Side-chain replacements in a minibinder against a DUF2059 protein

The target is a DUF2059 domain-containing protein. Its site is largely helical and has two parts: a hydrophobic stretch near the N-terminus, and a surface rich in methionine, leucine and phenylalanine, bordered by charged residues.

The target sequence is: MLKRILFIGLTSSLFFLCPDVSNAQTSLVSSEVGVKVSQQIPEDKRQLIEEFLELTGGERTFQQVSQAMLSQMEQQFGAMLNSDLGSQQLSPQERQQMAANLSREMNRITQKYNRLFLERIDYQKIVEQVYYPLYDKYFSKEDLQVLIDFYQSPTGQKTIEVMPQLLQESIQRTTQVIGPTITSIMQEIIAEELKRLNR

The starting binder, with 82 residues and three helices, is: SREEMRDRAIEEKLRILREAKKDATPEERVLINYGISNLQQMQKIYAAMPDASPEEQASMTRSIFVNELGVHFAVEALMDHA

Here is the predicted structure of the unmutated complex.
């Protein structure tokens, strides 16, 4: 009971207390662009944007971004878990058991958060305040029609399907290719610094 | 100001977590330290934000969002253990 009362003081959201703390913090999240552009977008262009979002899985892509953020949080927690348990004077068996318990709790809570997020997020508000102004800013009606025609094609659908995997494999392969070059550059920099310091 | 209210709210949450840490179980300690780590990272990011480029500010805003989710996770798990 007493600990629970103490922890209740932690439940307030920092972001919701001061959602727009400075212009610099919110201007890049498109709050300024969203207000100005979405209020003046013609309905026919908004309908093209909606069709484009349906074809490209805009709601699914948004959900994937949310899941990626939760995965990043889980990875950060995992690193902290290993460090903290190692410092707590626990036996190897106690550490393994506590790590398993906390990992299961982390998974349970992230699943709960994801479900509540999907139930409570107003995707239509995101379309109106984020997607309409961004796609209106960067694309004409003619551009949107060309994109719609492309993404209705079999090749367009394949592009949507493979792009996440393509990007991930590209990063992995690029790292393998450029790794020796990075190592060589770092060795040269270290050697130059050693010469400078020995003078 | 809103920035002052934000900063005080972060410090208040840090104070609460540090107080709770004094008699925490090993599992509670992990969760408390995770909450503290996220809050401290938010402090660093907010302090650096005014001097950052627009592109850096976008990355910093995403990091703030992830850090706040981490605080919410820690609090939810602490309340489940209490």
């Amino acid at each position: 009971m007493l600990k629970r009362i103490l922890f209740i003081g932690l439940t307030s959201s920092l972001f919701f207390l001061c959602p727009d703390v400075s212009n610099a913090q919110t201007s890049l999240v498109s709050s300024e662009v969203g207000v100005k552009v979405s209020q003046q977008i013609p309905e026919d262009k908004r309908q093209l944007i909606e069709e484009f979002l349906e074809l490209t899985g805009g709601e699914r892509t948004f959900q994937q971004v949310s899941q990626a953020m939760l995965s990043q949080m889980e990875q950060q927690f995992g690193a902290m878990l290993n460090s903290d348990l190692g410092s707590q004077q626990l036996s190897p068996q106690e550490r393994q058991q506590m790590a398993a318990n906390l990992s299961r709790e982390m998974n349970r809570i992230t699943q709960k958060y994801n479900r509540l997020f999907l139930e409570r997020i107003d995707y239509q508000k995101i379309v109106e305040q984020v997607y309409y102004p961004l796609y209106d800013k960067y694309f004409s009606k003619e551009d949107l029609q060309v994109l719609i025609d492309f993404y209705q094609s079999p090749t367009g659908q394949k592009t949507i399907e493979v792009m996440p995997q393509l990007l991930q494999e590209s990063i992995q392969r690029t790292t393998q290719v450029i790794g020796p070059t990075i190592t060589s550059i770092m060795q040269e920099i270290i050697a130059e610094e050693l010469k400078r310091l020995n003078r | 100001s809103r920035e002052e209210m934000r900063d005080r709210a972060i410090e208040e949450k840090l104070r609460i977590l540090r107080e709770a840490k004094k008699d925490a179980t090993p599992e509670e300690r992990v969760l408390i330290n995770y909450g503290i780590s996220n809050l401290q990272q938010m402090q660093k990011i907010y302090a650096a934000m005014p001097d950052a480029s627009p592109e850096e500010q976008a990355s910093m805003t995403r990091s703030i969002f992830v850090n706040e989710l981490g605080v919410h996770f820690a609090v939810e798990a602490l309340m489940d253990h209490a």

No experiment stands behind the structures or binding outcomes described here; all are computed predictions. Each candidate is made from the best design so far and compared with it.

The first candidate, L17F, should bind the target about as avidly as the starting design. Leucine on the binder's first helix rests against target L10, and phenylalanine does the same. Binder F73 picks up contacts with target L70 and Y113, but no advantage follows, so L17 stays.

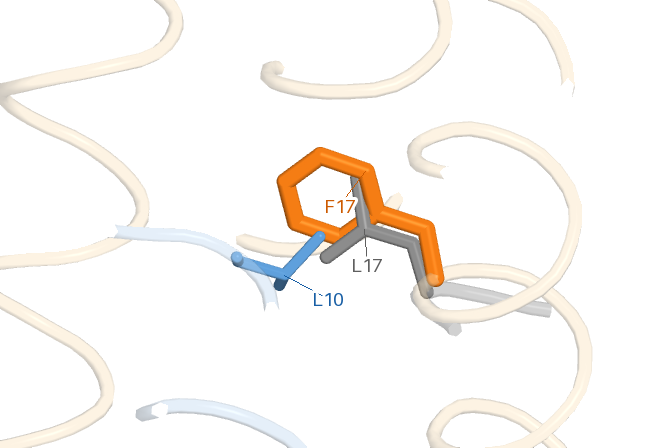
L17F is shown beside target L10, with the old side chain in gray, the new one in orange and the target in blue. Throughout, dashed lines are the polar contacts of just the one model drawn; the text follows the consensus of the predictions, so the two can differ.

With R2L, R6M and K13R, the binder likely ranks below the starting design. Along the first helix, binder R2 grazes target C18, R6 lies against it, and K13 hydrogen-bonds to the backbone of target L10 and S12. The candidate cannot be placed reliably on the target. Disturbing the lysine's bonds may contribute, but the three replacements cannot be judged separately, and all are dropped.

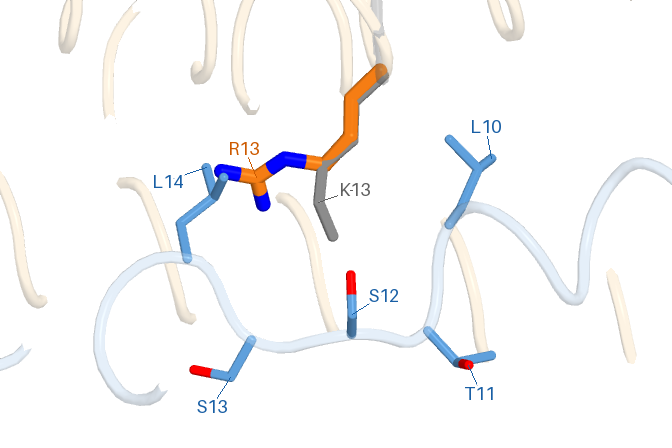
K13R is overlaid on the earlier pose, beside target L10 through L14.

V30H is likely to be highly detrimental to binding. Binder V30, on the second helix, nestles among target F77, L81, D84, L85 and L102. Histidine is larger and more polar, so it probably fits this mostly oily pocket poorly. No dependable model of the complex emerges, and valine stays.

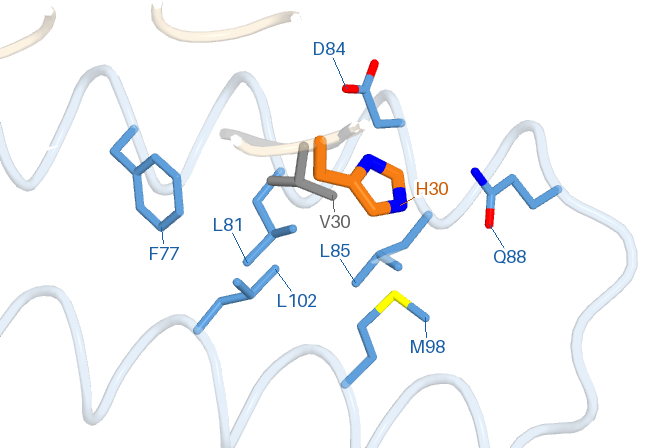
V30H is shown among target F77, L81, D84, L85 and L102.

Next comes L39P: a much worse binder, by prediction. Binder L39 only brushes target L14, so there is little direct contact to lose. Proline lacks the backbone NH that a helix needs and probably distorts the second helix, although the candidate's placement is too uncertain to confirm this. Leucine is retained.

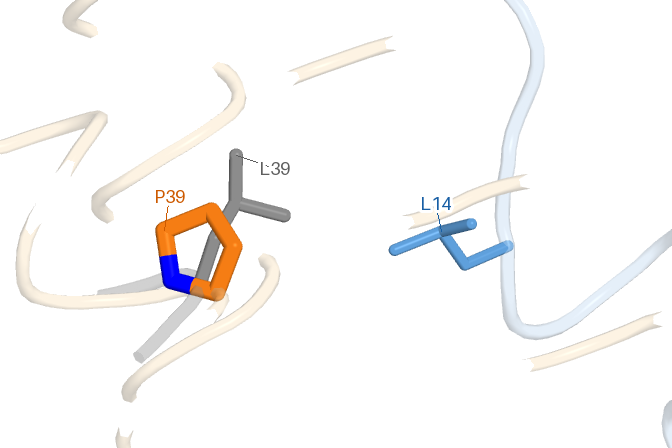
L39P is overlaid on the earlier pose, near target L14.

The D80R variant is thought to leave the binder about as able to bind as before. On the third helix, aspartate sits near the like charge of target E105, while arginine sits near that of target R108, apparently trading one repulsion for another. The binder also shifts, and its K13 loses its hydrogen bonds to the target backbone. The starting design remains the best so far.

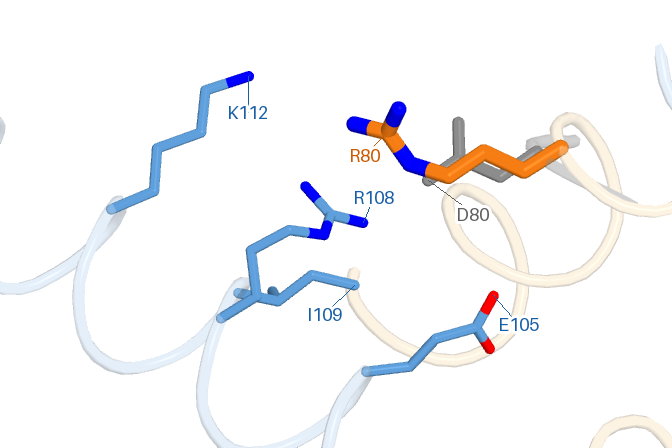
D80R is shown with target E105, R108, I109 and K112.

H72Q seems to leave predicted affinity intact. Histidine on the binder's third helix leans on target S13, whereas glutamine only skims target G9, S12 and S13 as the binder shifts. The ring's contact appears dispensable, but the replacement brings no gain and is set aside.

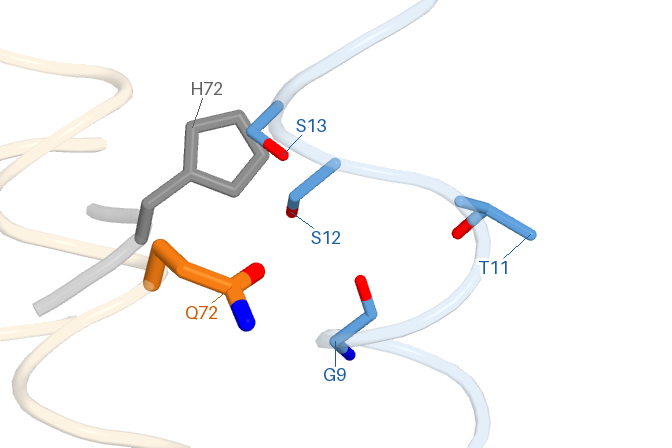
H72Q is shown with target G9, T11, S12 and S13.

The binder with A58V should bind about as avidly as the best design so far. Neither alanine nor valine at this third-helix position keeps a lasting contact with the target, which plausibly explains the indifference. Alanine stays.

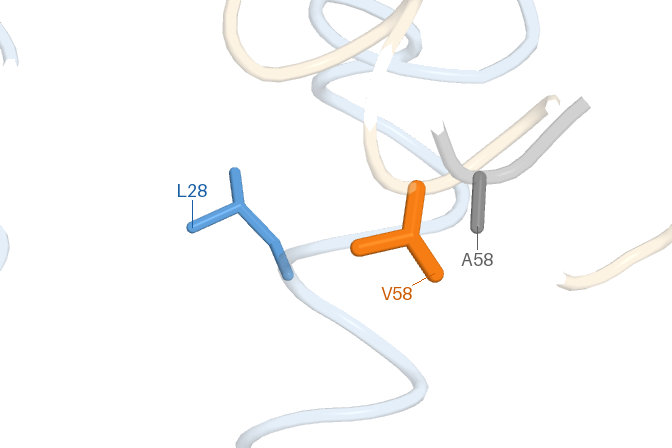
A58V is shown with target L28.

With I16L, Y34V and Q57V, the candidate likely ranks far below the best design so far. Binder I16 normally touches target L6, G9 and L10, Y34 lies against target Q76, F77 and M80, and Q57 hardly reaches the target. Losing the broad aromatic ring is a reasonable suspect, but with three replacements and no trustworthy pose, the cause stays open. None is kept.

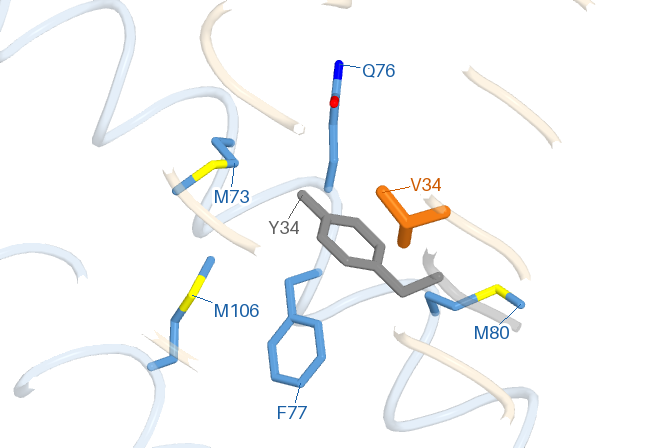
Y34V is overlaid on the earlier pose, among target M73, Q76, F77 and M80.

L78M is likely detrimental to binding. Binder L78, late in the third helix, meets the ring of target F7. Methionine is also hydrophobic, but it is unbranched and more flexible, and may support that ring less well. Its own contacts cannot be modelled with confidence, and leucine stays.

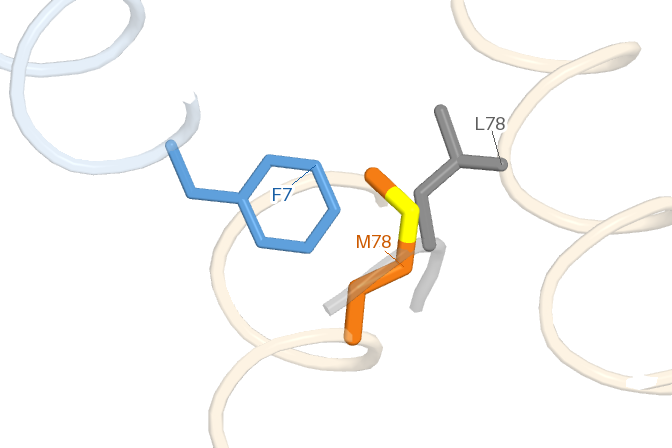
L78M is shown beside target F7.

Together, I16Y, F73W and A82Y give a worse predicted binder. Binder I16 and the terminal A82 contact the target's N-terminal stretch, while F73 sits among target M73, F77, M106 and I109. Every replacement adds bulk, so crowding is plausible, but no reliable structure shows where. The starting design still stands.

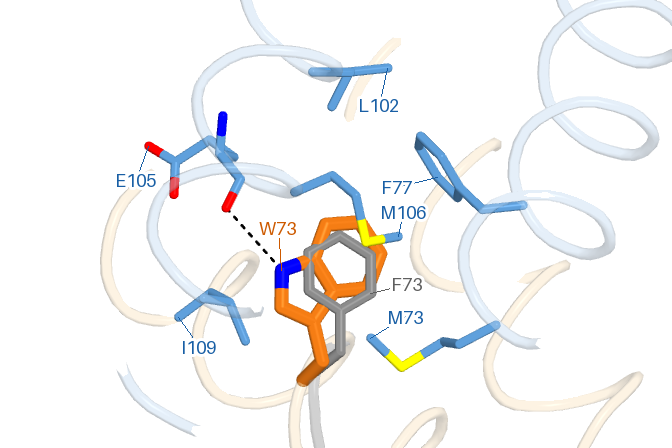
F73W is shown among target M73, F77, M106 and I109.

The Y34F variant is expected to leave the binder better able to bind the target. Tyrosine on the second helix hydrogen-bonds to the backbone of target M73. Phenylalanine gives up that bond, presses against M73 instead, and keeps the contacts with target Q76, F77 and M80. Binder L69 also gains target M69 and L70, though a few contacts elsewhere lapse. Burying a hydroxyl in this largely nonpolar patch may cost more than its hydrogen bond repays. Y34F is carried forward.

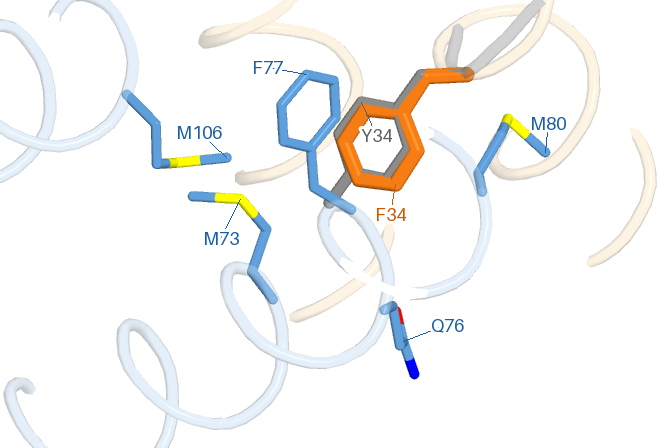
Y34F is shown among target M73, Q76, F77 and M80.

Adding M42I, V66Q and L78D seems to diminish predicted affinity sharply. Binder position 42 has no steady partner before or after. At binder position 66, glutamine gains a hydrogen bond to the backbone of target M69 but loses valine's contact with M73. Aspartate at 78 lets go of target F7, and as the binder shifts, its I16 and A20 lose the N-terminal helix too. A charge in place of leucine may loosen that whole region, though its effect is not isolated. The candidate is dropped.

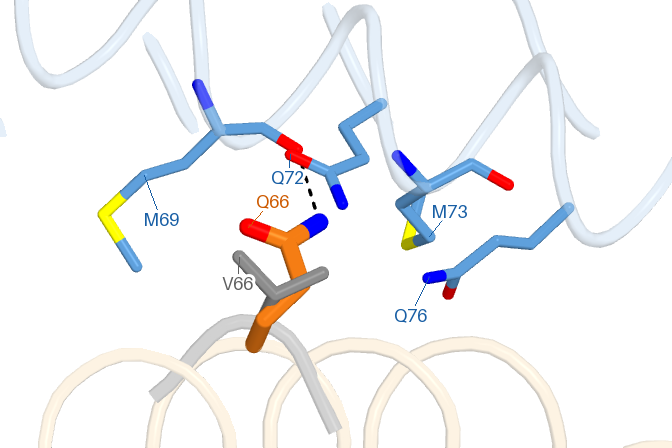
V66Q is shown with target M69, Q72, M73 and Q76.

The binder with F34I, F73L and A82Y should bind far less avidly than the best design so far. Binder F34 and F73 both touch target M73 and F77, while A82 touches target R4. Smaller aliphatic side chains probably leave the shared patch underfilled, but the candidate has no dependable pose, and the terminal tyrosine may also contribute. All three are discarded.

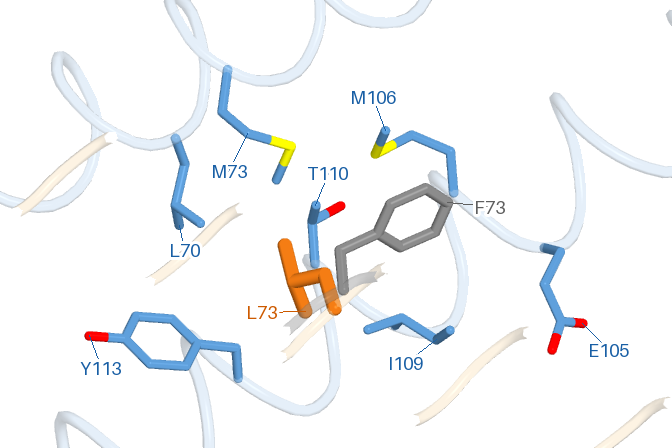
F73L is overlaid on the earlier pose, near target M73, M106, I109 and Y113.

With A20L, the binder likely ranks alongside the best design so far. Alanine on the first helix touches only target F7, whereas leucine also reaches target K3 and L6. The contacts do not explain why this wider reach brings no benefit, and the candidate is not adopted.

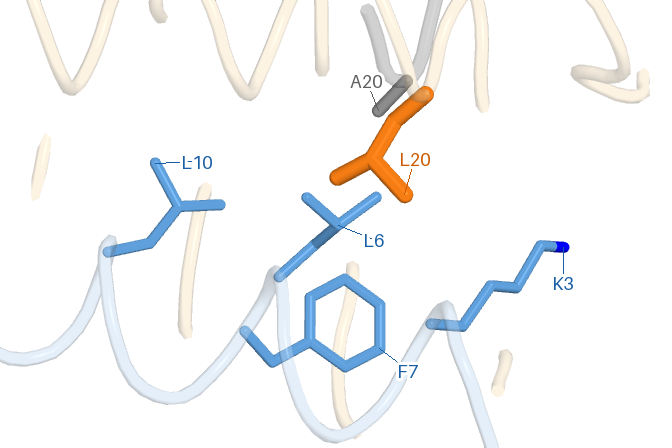
A20L is shown with target K3, L6, F7 and L10.

E68I is likely beneficial for binding. In the best design so far, binder E68 on the third helix lies against target F16 and L17, which offer its charge no partner. Isoleucine contacts target L17 and C18 and presumably suits these nonpolar surroundings better. Binder M5 also gains target F16, and binder R2 hydrogen-bonds to the backbone of target C18. E68I joins Y34F.

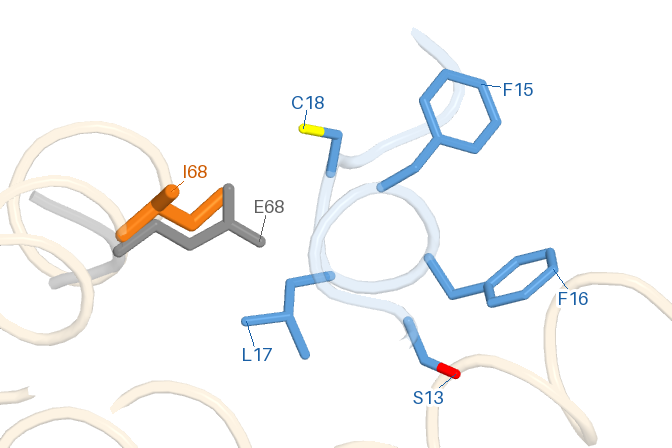
E68I is shown with target F15, F16, L17 and C18.

Next come A20L, H72G and D80R: a better binder, by prediction. Binder L20 adds target L6 to alanine's contact with F7, while G72 nearly gives up histidine's contact with target L14. At binder position 80, aspartate pairs with target R108 and sits near the like charge of E105. Arginine reverses this, forming a salt bridge with E105 while lying against R108. Binder I68 also gains target L14. Because A20L and D80R each look neutral in earlier designs, the gain could come from glycine making room, from the combination or from the changed background. All three are kept.

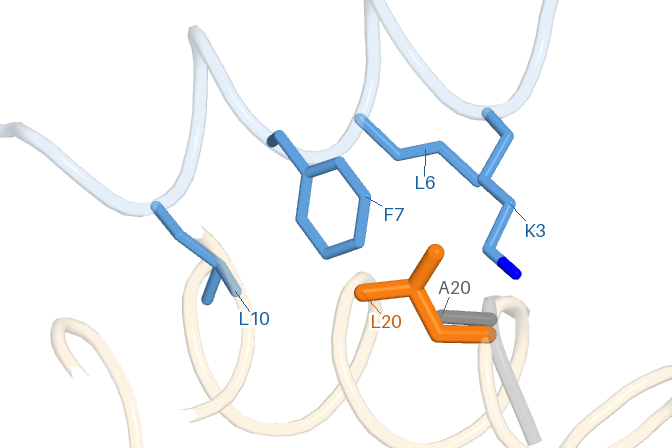
A20L, one of this candidate's three replacements, is shown with target K3, L6, F7 and L10.

The best design overall carries A20L, Y34F, E68I, H72G and D80R. It is predicted to bind far better than the start, and its interface is modelled with confidence.

Its sequence is: SREEMRDRAIEEKLRILRELKKDATPEERVLINFGISNLQQMQKIYAAMPDASPEEQASMTRSIFVNILGVGFAVEALMRHA

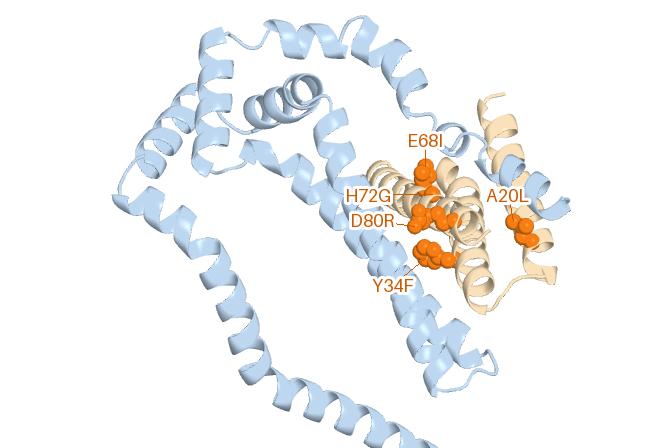
The whole final complex shows the target in pale blue and the binder in pale orange, with side chains that differ from the start as orange spheres.

The predictions favor a binder whose hydrophobic side chains match the site in size and shape. Around target M73 and F77, that means a compact valine at binder position 30 and phenylalanine in preference to tyrosine at 34. Phenylalanine also seems suited to 73, although that evidence comes only from combined replacements. Facing the target's N-terminal stretch, the favored binder residues are isoleucine at 68 and leucine at 78, even though L78 has no steady target contact in the final model. Binder K13 supplies hydrogen bonds there, and I16 adds nonpolar contact. Binder L20, G72 and R80 are favored as a set, while positions 17 and 58 tolerate the larger hydrophobic residues tried.

The predictions argue against a bulky polar residue at binder position 30, proline within the second helix and methionine at 78. They also disfavor combinations that resize the aromatic residues at 34 and 73 or put a charge at 78. Extra contacts alone are a poor guide, and a hydrogen bond can be worth giving up when a nonpolar side chain better suits its surroundings.